Scientist: The target is the SEA domain of mouse basement membrane-specific heparan sulfate proteoglycan core protein.

Target sequence: QMVYFRALVNFTRSIEYSPQLEDASAKEFREVSEAVVEKLEPEYRKIPGDQIVSVVFIKELDGWVFVELDVGSEGNADGSQIQEVLHTVVSSGSIGPYVTSPWGFKFRRLGT

Starting nanobody, numbered sequentially: EVQVVESGGGLVQPGGSLRLSCAASGFTSDFELGLIGWYRQAPGNQHERVAIIDPDGVTYYPDSVKGRFTISRDNAKNTGYLQMNSLKSEDTAVYYCATFFLSVDGEFEKYWGQGTQVTVSS

This is the structural model for those sequences.
């Protein structure tokens, strides 16, 4: 049974905002999505279960870019491990070419 | 109720300095104060962002004020400051503080102050 978690991650000003970032069919959105998935998939293979990462929205707060993503997990309903992997990556300061910050990090289970 | 109060505006000669303050209060524990920004608007013009700062001290300035304006914040007091040096007549405007809050659910809210007038004239 698949359990979903939603997170908000602060990408600082390292992504130049444009309206195309909010369009899931745009190249700009896909590039961010690919970087997020490429960074997180190997990390999630290190914990129990099968995790699927997808970027849901990219939104802007006065020049700061925030990425909202879902982590789906089958075989690991313990949100603490799912959260710890993501928070560790964010706190390390980068995802792909982008600078990340733990400020503004949010994480919650969906469907509750 | 969230309140944002600016202060420190006034009349100053070219080359002078002013320090603006922006105090935020009245927000609930469901929100954290995130970005603090200063904007200005002269009559007939659009708002111009002149400084912004995040909780970790990362800043942004446009070229029009870079090197002359410095934003800072005191997180314990939920207060931001704009130090404006080497003021020019073109800096004359109403200066607004904007505060950007982040909820526990990841939603953003923005609150503006009422503005403080800065006039630079000889």
């Amino acid at each position: 049974q698949m359990v979903y978690f939603r997170a908000l991650v602060n990408f600082t000003r390292s992504i130049e905002y444009s309206p195309q970032l909010e369009d899931a069919s745009a190249k700009e959105f896909r590039e961010v999505s690919e970087a997020v998935v490429e960074k997180l998939e190997p990390e999630y293979r290190k914990i129990p279960g099968d995790q699927i990462v997808s970027v849901v929205f990219i939104k802007e707060l006065d020049g700061w870019v925030f990425v909202e993503l879902d982590v789906g997990s089958e075989g690991n309903a313990d949100g603490s491990q799912i959260q710890e992997v993501l928070h560790t990556v964010v706190s390390s300061g980068s995802i792909g070419p982008y600078v990340t910050s733990p400020w503004g990090f949010k994480f919650r289970r969906l469907g509750t | 109720e969230v309140q944002v109060v600016e202060s420190g505006g006034g009349l100053v000669q070219p080359g002078g300095s002013l320090r603006l303050s922006c105090a935020a209060s009245g927000f609930t524990s469901d929100f954290e104060l995130g970005l603090i920004g200063w904007y200005r608007q002269a009559p007939g013009n659009q708002h111009e962002r002149v400084a912004i700062i995040d909780p970790d001290g990362v800043t942004y300035y446009p070229d029009s004020v870079k090197g002359r304006f410095t934003i800072s914040r005191d997180n314990a007091k939920n207060t931001g400051y704009l130090q404006m040096n080497s003021l020019k007549s073109e800096d004359t405007a109403v200066y607004y503080c904007a505060t950007f809050f982040l909820s526990v659910d990841g939603e953003f809210e923005k609150y503006w102050g009422q503005g403080t007038q800065v006039t630079v004239s000889s």

Colleague: None of these binders has been made or tested, so every structure and binding effect is a prediction.

Scientist: What happens with F31->E + L102->I, in the binder's CDR1 and CDR3?

Colleague: Predicted binding is much stronger, and this variant becomes the baseline. Position 31 has no steady target contact either way. L102 lies against target G104 and K106, whereas I102 meets target F66, W103 and K106, so branching nearer the backbone may suit this aromatic patch. Binder E32 loses its salt bridge to target K106. This comparison alone cannot credit either mutation.

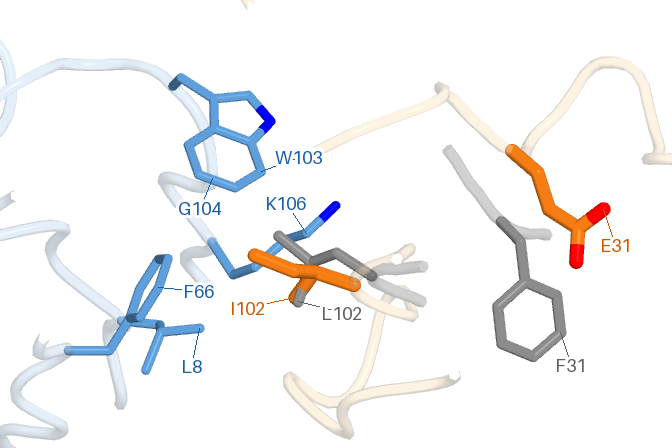
L102->I and F31->E, with old side chains gray, new ones orange, and target L8, F66, W103, G104 and K106 blue. Here and below, any dashes link polar atoms that lie close in one sampled model; some don't hold up in repeat predictions, and the text doesn't count them.

Scientist: What about L35->F + F100->L, in the same two loops?

Colleague: That ranks far worse. F35 keeps target W64 and W103 but trades target L61 for F66, while L100 keeps target L61 and loses D62. A rigid ring at 35 may disturb the nearby packing, though either mutation could be responsible.

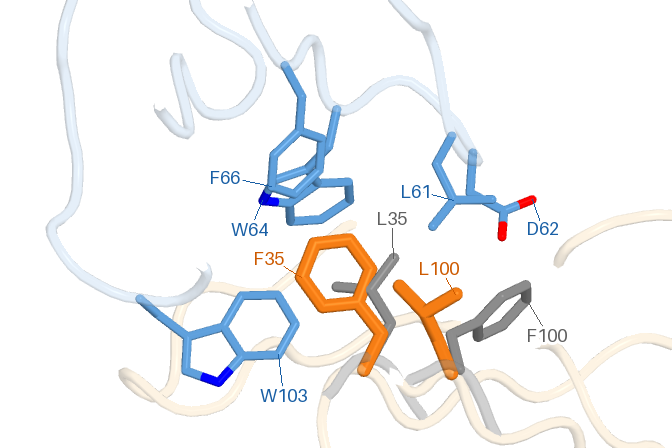
L35->F and F100->L beside target L61, D62, W64, F66 and W103.

Scientist: And P55->I + F108->E, in CDR2 and CDR3?

Colleague: The pair is computed to be highly unfavorable. In the baseline, P55 rests on target W103, and F108 covers target K59, E60, L61 and F66. The variant cannot be placed reliably, so its contacts are unknown. Putting a charge against that partly hydrophobic surface is one plausible cost.

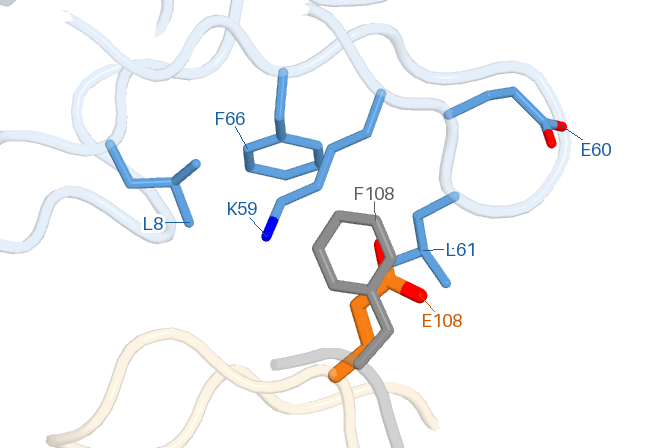
F108->E with target L8, K59, E60, L61 and F66.

Scientist: How does F100->E fare alone in CDR3?

Colleague: It ranks better and is carried forward. Like phenylalanine, glutamate touches target L61, but it brings a negative charge close to target D62, so its own contacts don't explain the gain. The benefit may be indirect: binder E32 regains its salt bridge to target K106 and hydrogen-bonds to the target's G104 backbone, while binder D54 gains a hydrogen bond to target W103. Binder Y39, however, lets go of target D62.

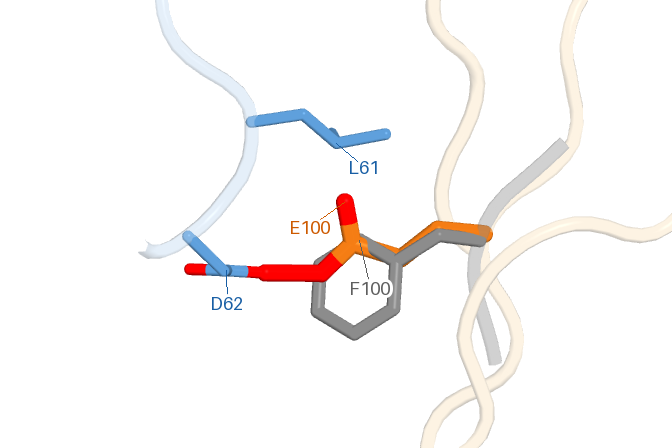
F100->E next to target L61 and D62.

Scientist: What does T59->A + V104->S do, in CDR2 and CDR3?

Colleague: It is predicted to strengthen binding, and both mutations join the baseline. Position 59 makes no lasting contact before or after, and both residues at 104 only graze target K106. Binder Y60 gains contact with target W64 as binder V58 loses it, but nothing clearly accounts for the improvement.

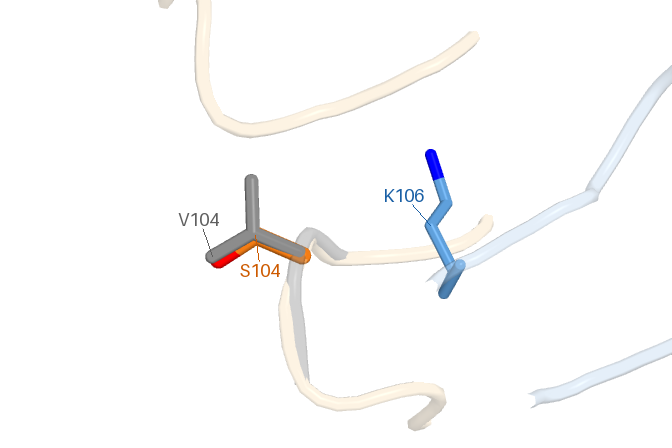
V104->S near target K106.

Scientist: Suppose CDR3's charges change, with D105->H + K110->D?

Colleague: That variant ranks far lower, and its binding geometry is uncertain. In the baseline, D105 hydrogen-bonds through its backbone to target R108, and K110 forms a salt bridge with target D62. Reversing the charge at 110 could turn attraction into repulsion, although the histidine may also matter.

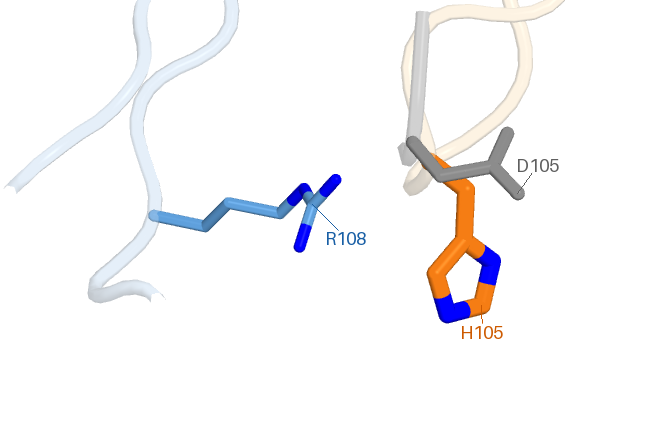
D105->H with target R108.

Scientist: How about L35->M + F108->W, in CDR1 and CDR3?

Colleague: Predicted binding is far weaker. L35 normally nestles among target L61, W64 and W103, and F108 against target K59, L61 and F66. Both replacements remain hydrophobic, which suggests that shape matters too, but there is no dependable structure to show how.

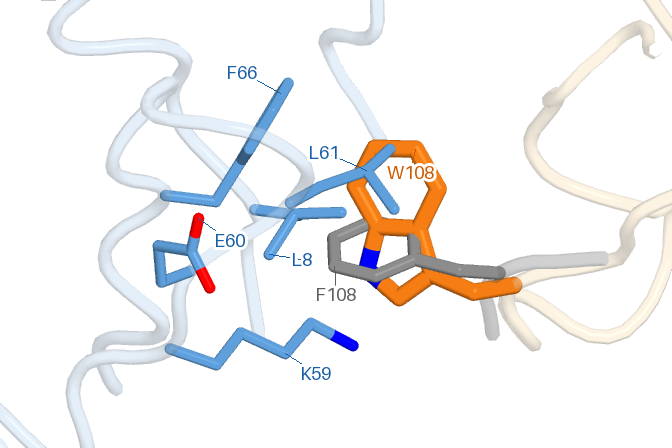
F108->W alongside target L8, K59, E60, L61 and F66.

Scientist: And D54->F + F108->P, in CDR2 and CDR3?

Colleague: It ranks much worse, again without a trustworthy bound arrangement. The baseline's D54 touches and hydrogen-bonds to both W64 and W103 of the target. A phenylalanine side chain cannot make those bonds, while proline at 108 removes an aromatic ring and constrains the backbone. Either could hurt.

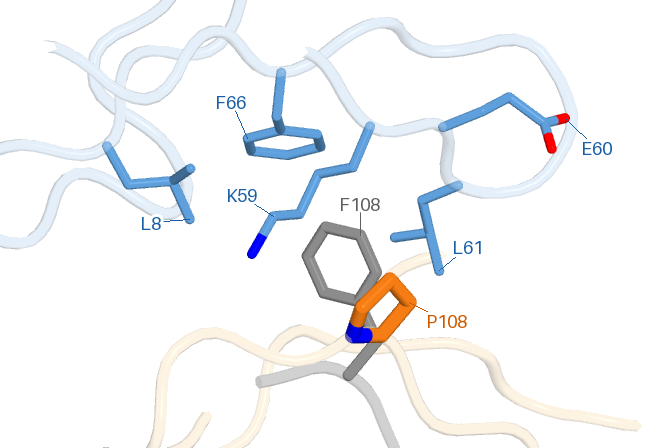
F108->P with target L8, K59, E60, L61 and F66.

Scientist: What if that CDR2 mutation has a different CDR3 partner, as in D54->F + E100->L?

Colleague: This is also computed to be strongly unfavorable. F54 still touches both target tryptophans but makes neither hydrogen bond. L100 keeps target L61, adds W103 and removes the charge near D62, while binder L35 loses target L61 and W64. The tryptophans may favor a polar partner at 54, though that mutation isn't isolated.

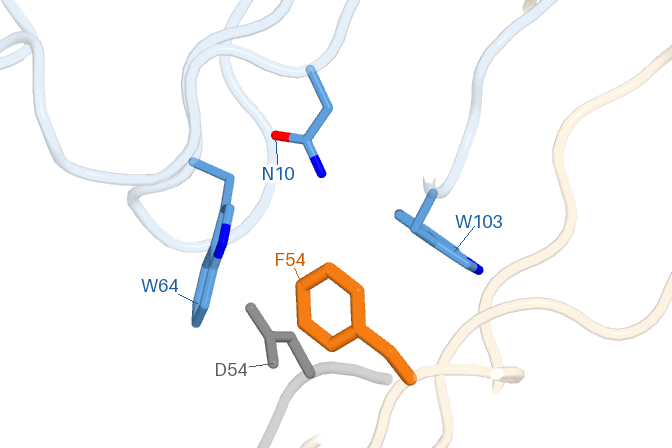
D54->F among target N10, W64 and W103.

Scientist: What comes of adding a side chain in CDR3 with G106->Q?

Colleague: Predicted binding is essentially unchanged, so the baseline keeps glycine. Glutamine retains the backbone hydrogen bond to target K59, adds others to the target's R6 and L8 backbones, and lies against target A7, L8 and K106. The cost of immobilizing a flexible polar side chain and stripping away its water may cancel those gains.

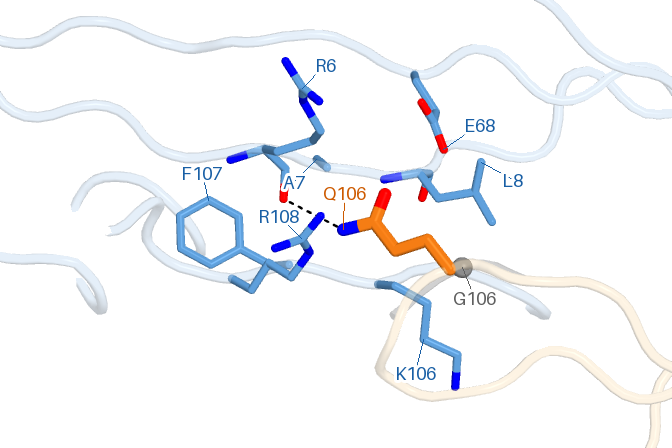
G106->Q with target R6, A7, L8, E68, K106, F107 and R108.

Scientist: And I102->L, restoring the original residue at that CDR3 position?

Colleague: It is predicted to weaken binding greatly. Leucine keeps target K106 but contacts G104 in place of W103. The hydrogen bonds from binder E32 to target G104 and from binder D54 to target W103 also disappear. This single mutation shows that isoleucine matters here, probably through shape, since the two residues are isomers.

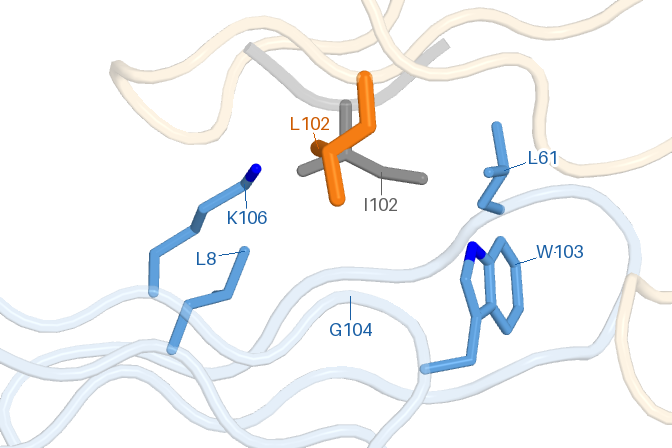
I102->L beside target L8, L61, W103, G104 and K106.

Scientist: Staying in CDR3, how does I102->V + S104->Q compare?

Colleague: It ranks lower. Valine holds on to target K106 but loses W103, and binder D54 loses its hydrogen bond to that tryptophan. Q104, like serine, only brushes target K106. Valine may offer suitable branching with too little reach, although glutamine could share the blame.

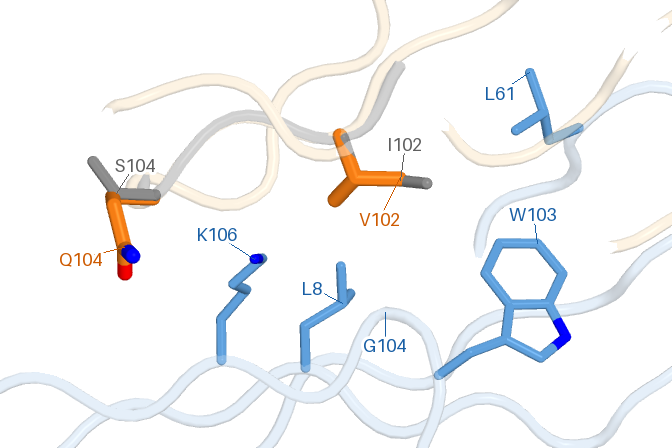
I102->V and S104->Q near target L8, L61, W103, G104 and K106.

Scientist: What about E32->F in CDR1?

Colleague: Predicted binding is slightly weaker. The salt bridge to target K106 and hydrogen bond to the target's G104 backbone give way to ring contacts with target W103 and G104. That packing, along with a new salt bridge between binder D105 and target R108, may make up much of the loss.

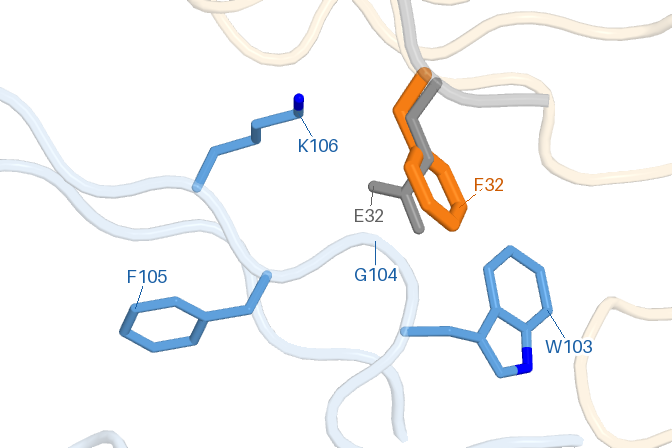
E32->F with target W103, G104, F105 and K106.

Scientist: How does P55->M do in CDR2?

Colleague: It ranks far worse. Methionine keeps proline's contact with target W103, adds a backbone hydrogen bond to it and reaches target F66. However, binder L35 loses its packing on that tryptophan, and binder D54 and E32 lose hydrogen bonds to target W103 and G104, respectively. Compact, rigid proline may keep those surrounding contacts aligned.

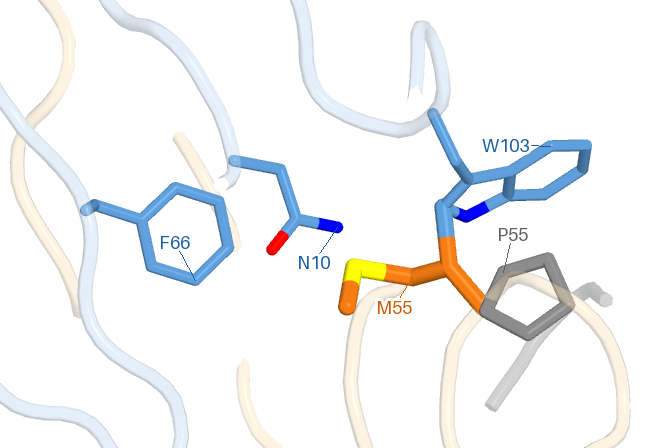
P55->M beside target N10, F66 and W103.

Scientist: And D105->E + F108->M, both in CDR3?

Colleague: Together they are predicted to weaken binding substantially. E105 only skims target R108, without the former backbone hydrogen bond. M108 still meets target K59, L61 and F66 and adds E60, but binder E32 loses both its salt bridge and its hydrogen bond. A flexible chain may be a poor substitute for the flat ring, though the two mutations' effects can't be separated.

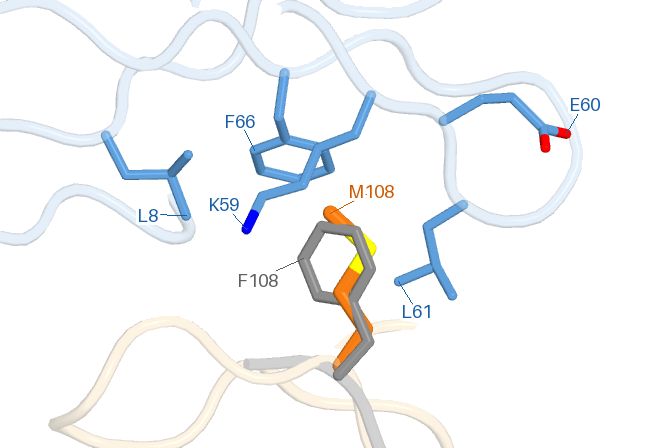
F108->M against target L8, K59, E60, L61 and F66.

Scientist: What happens with E32->Y + E100->G, in CDR1 and CDR3?

Colleague: The variant ranks much lower. Y32 leans on target W103 instead of bonding to target G104 and K106. G100 gives up target L61 and scarcely reaches W103, while binder D54 and I102 lose their hold on that tryptophan. Removing the negative charge near target D62 apparently cannot offset these losses.

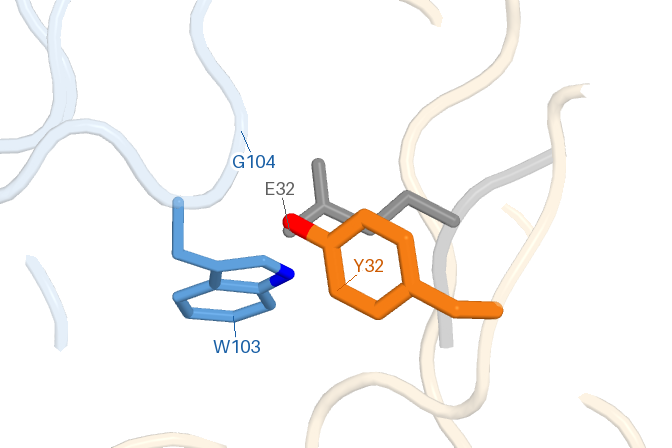
E32->Y near target W103 and G104, with the old binder laid onto the new pose.

Scientist: Which design ranks highest overall?

Colleague: The baseline carrying F31->E + T59->A + F100->E + L102->I + V104->S. Its predicted binding is far stronger than the starting nanobody's, and its interface is modelled with confidence.

Final sequence: EVQVVESGGGLVQPGGSLRLSCAASGFTSDEELGLIGWYRQAPGNQHERVAIIDPDGVAYYPDSVKGRFTISRDNAKNTGYLQMNSLKSEDTAVYYCATEFISSDGEFEKYWGQGTQVTVSS

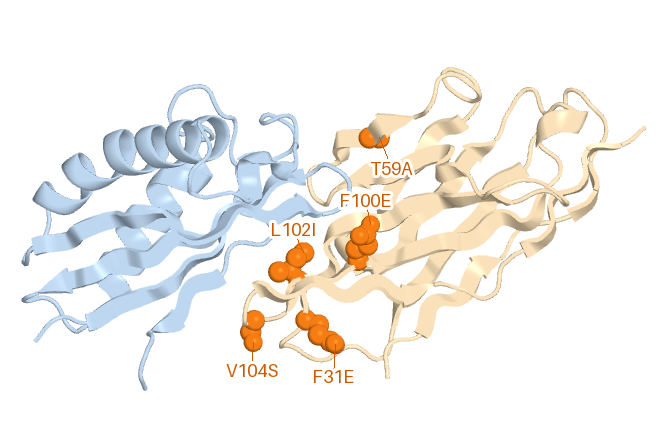
The whole final complex, with the target pale blue, the binder pale orange, and side chains that differ from the start as orange spheres.

Scientist: So what does this target want from a binder?

Colleague: The predictions favor closely fitted hydrophobic side chains against target L61, W64, F66 and W103. The clearest cases in the binder are isoleucine at 102 and proline at 55. Leucine at 35 and phenylalanine at 108 also appear preferred, though that evidence comes from paired mutations.

Around that core, they favor polar binder residues: D54 for the target's two tryptophans, K110 for target D62 and, by a small margin over phenylalanine, E32 for target G104 and K106. Support for D54 and K110 also rests on pairs. At binder position 100, glutamate ranks above phenylalanine despite the nearby like charge.

They argue against reshaping the core residues, putting a ring at 54 or reversing the charge at 110. Extra contacts alone don't ensure stronger predicted binding, especially when they displace the existing ones around target W103.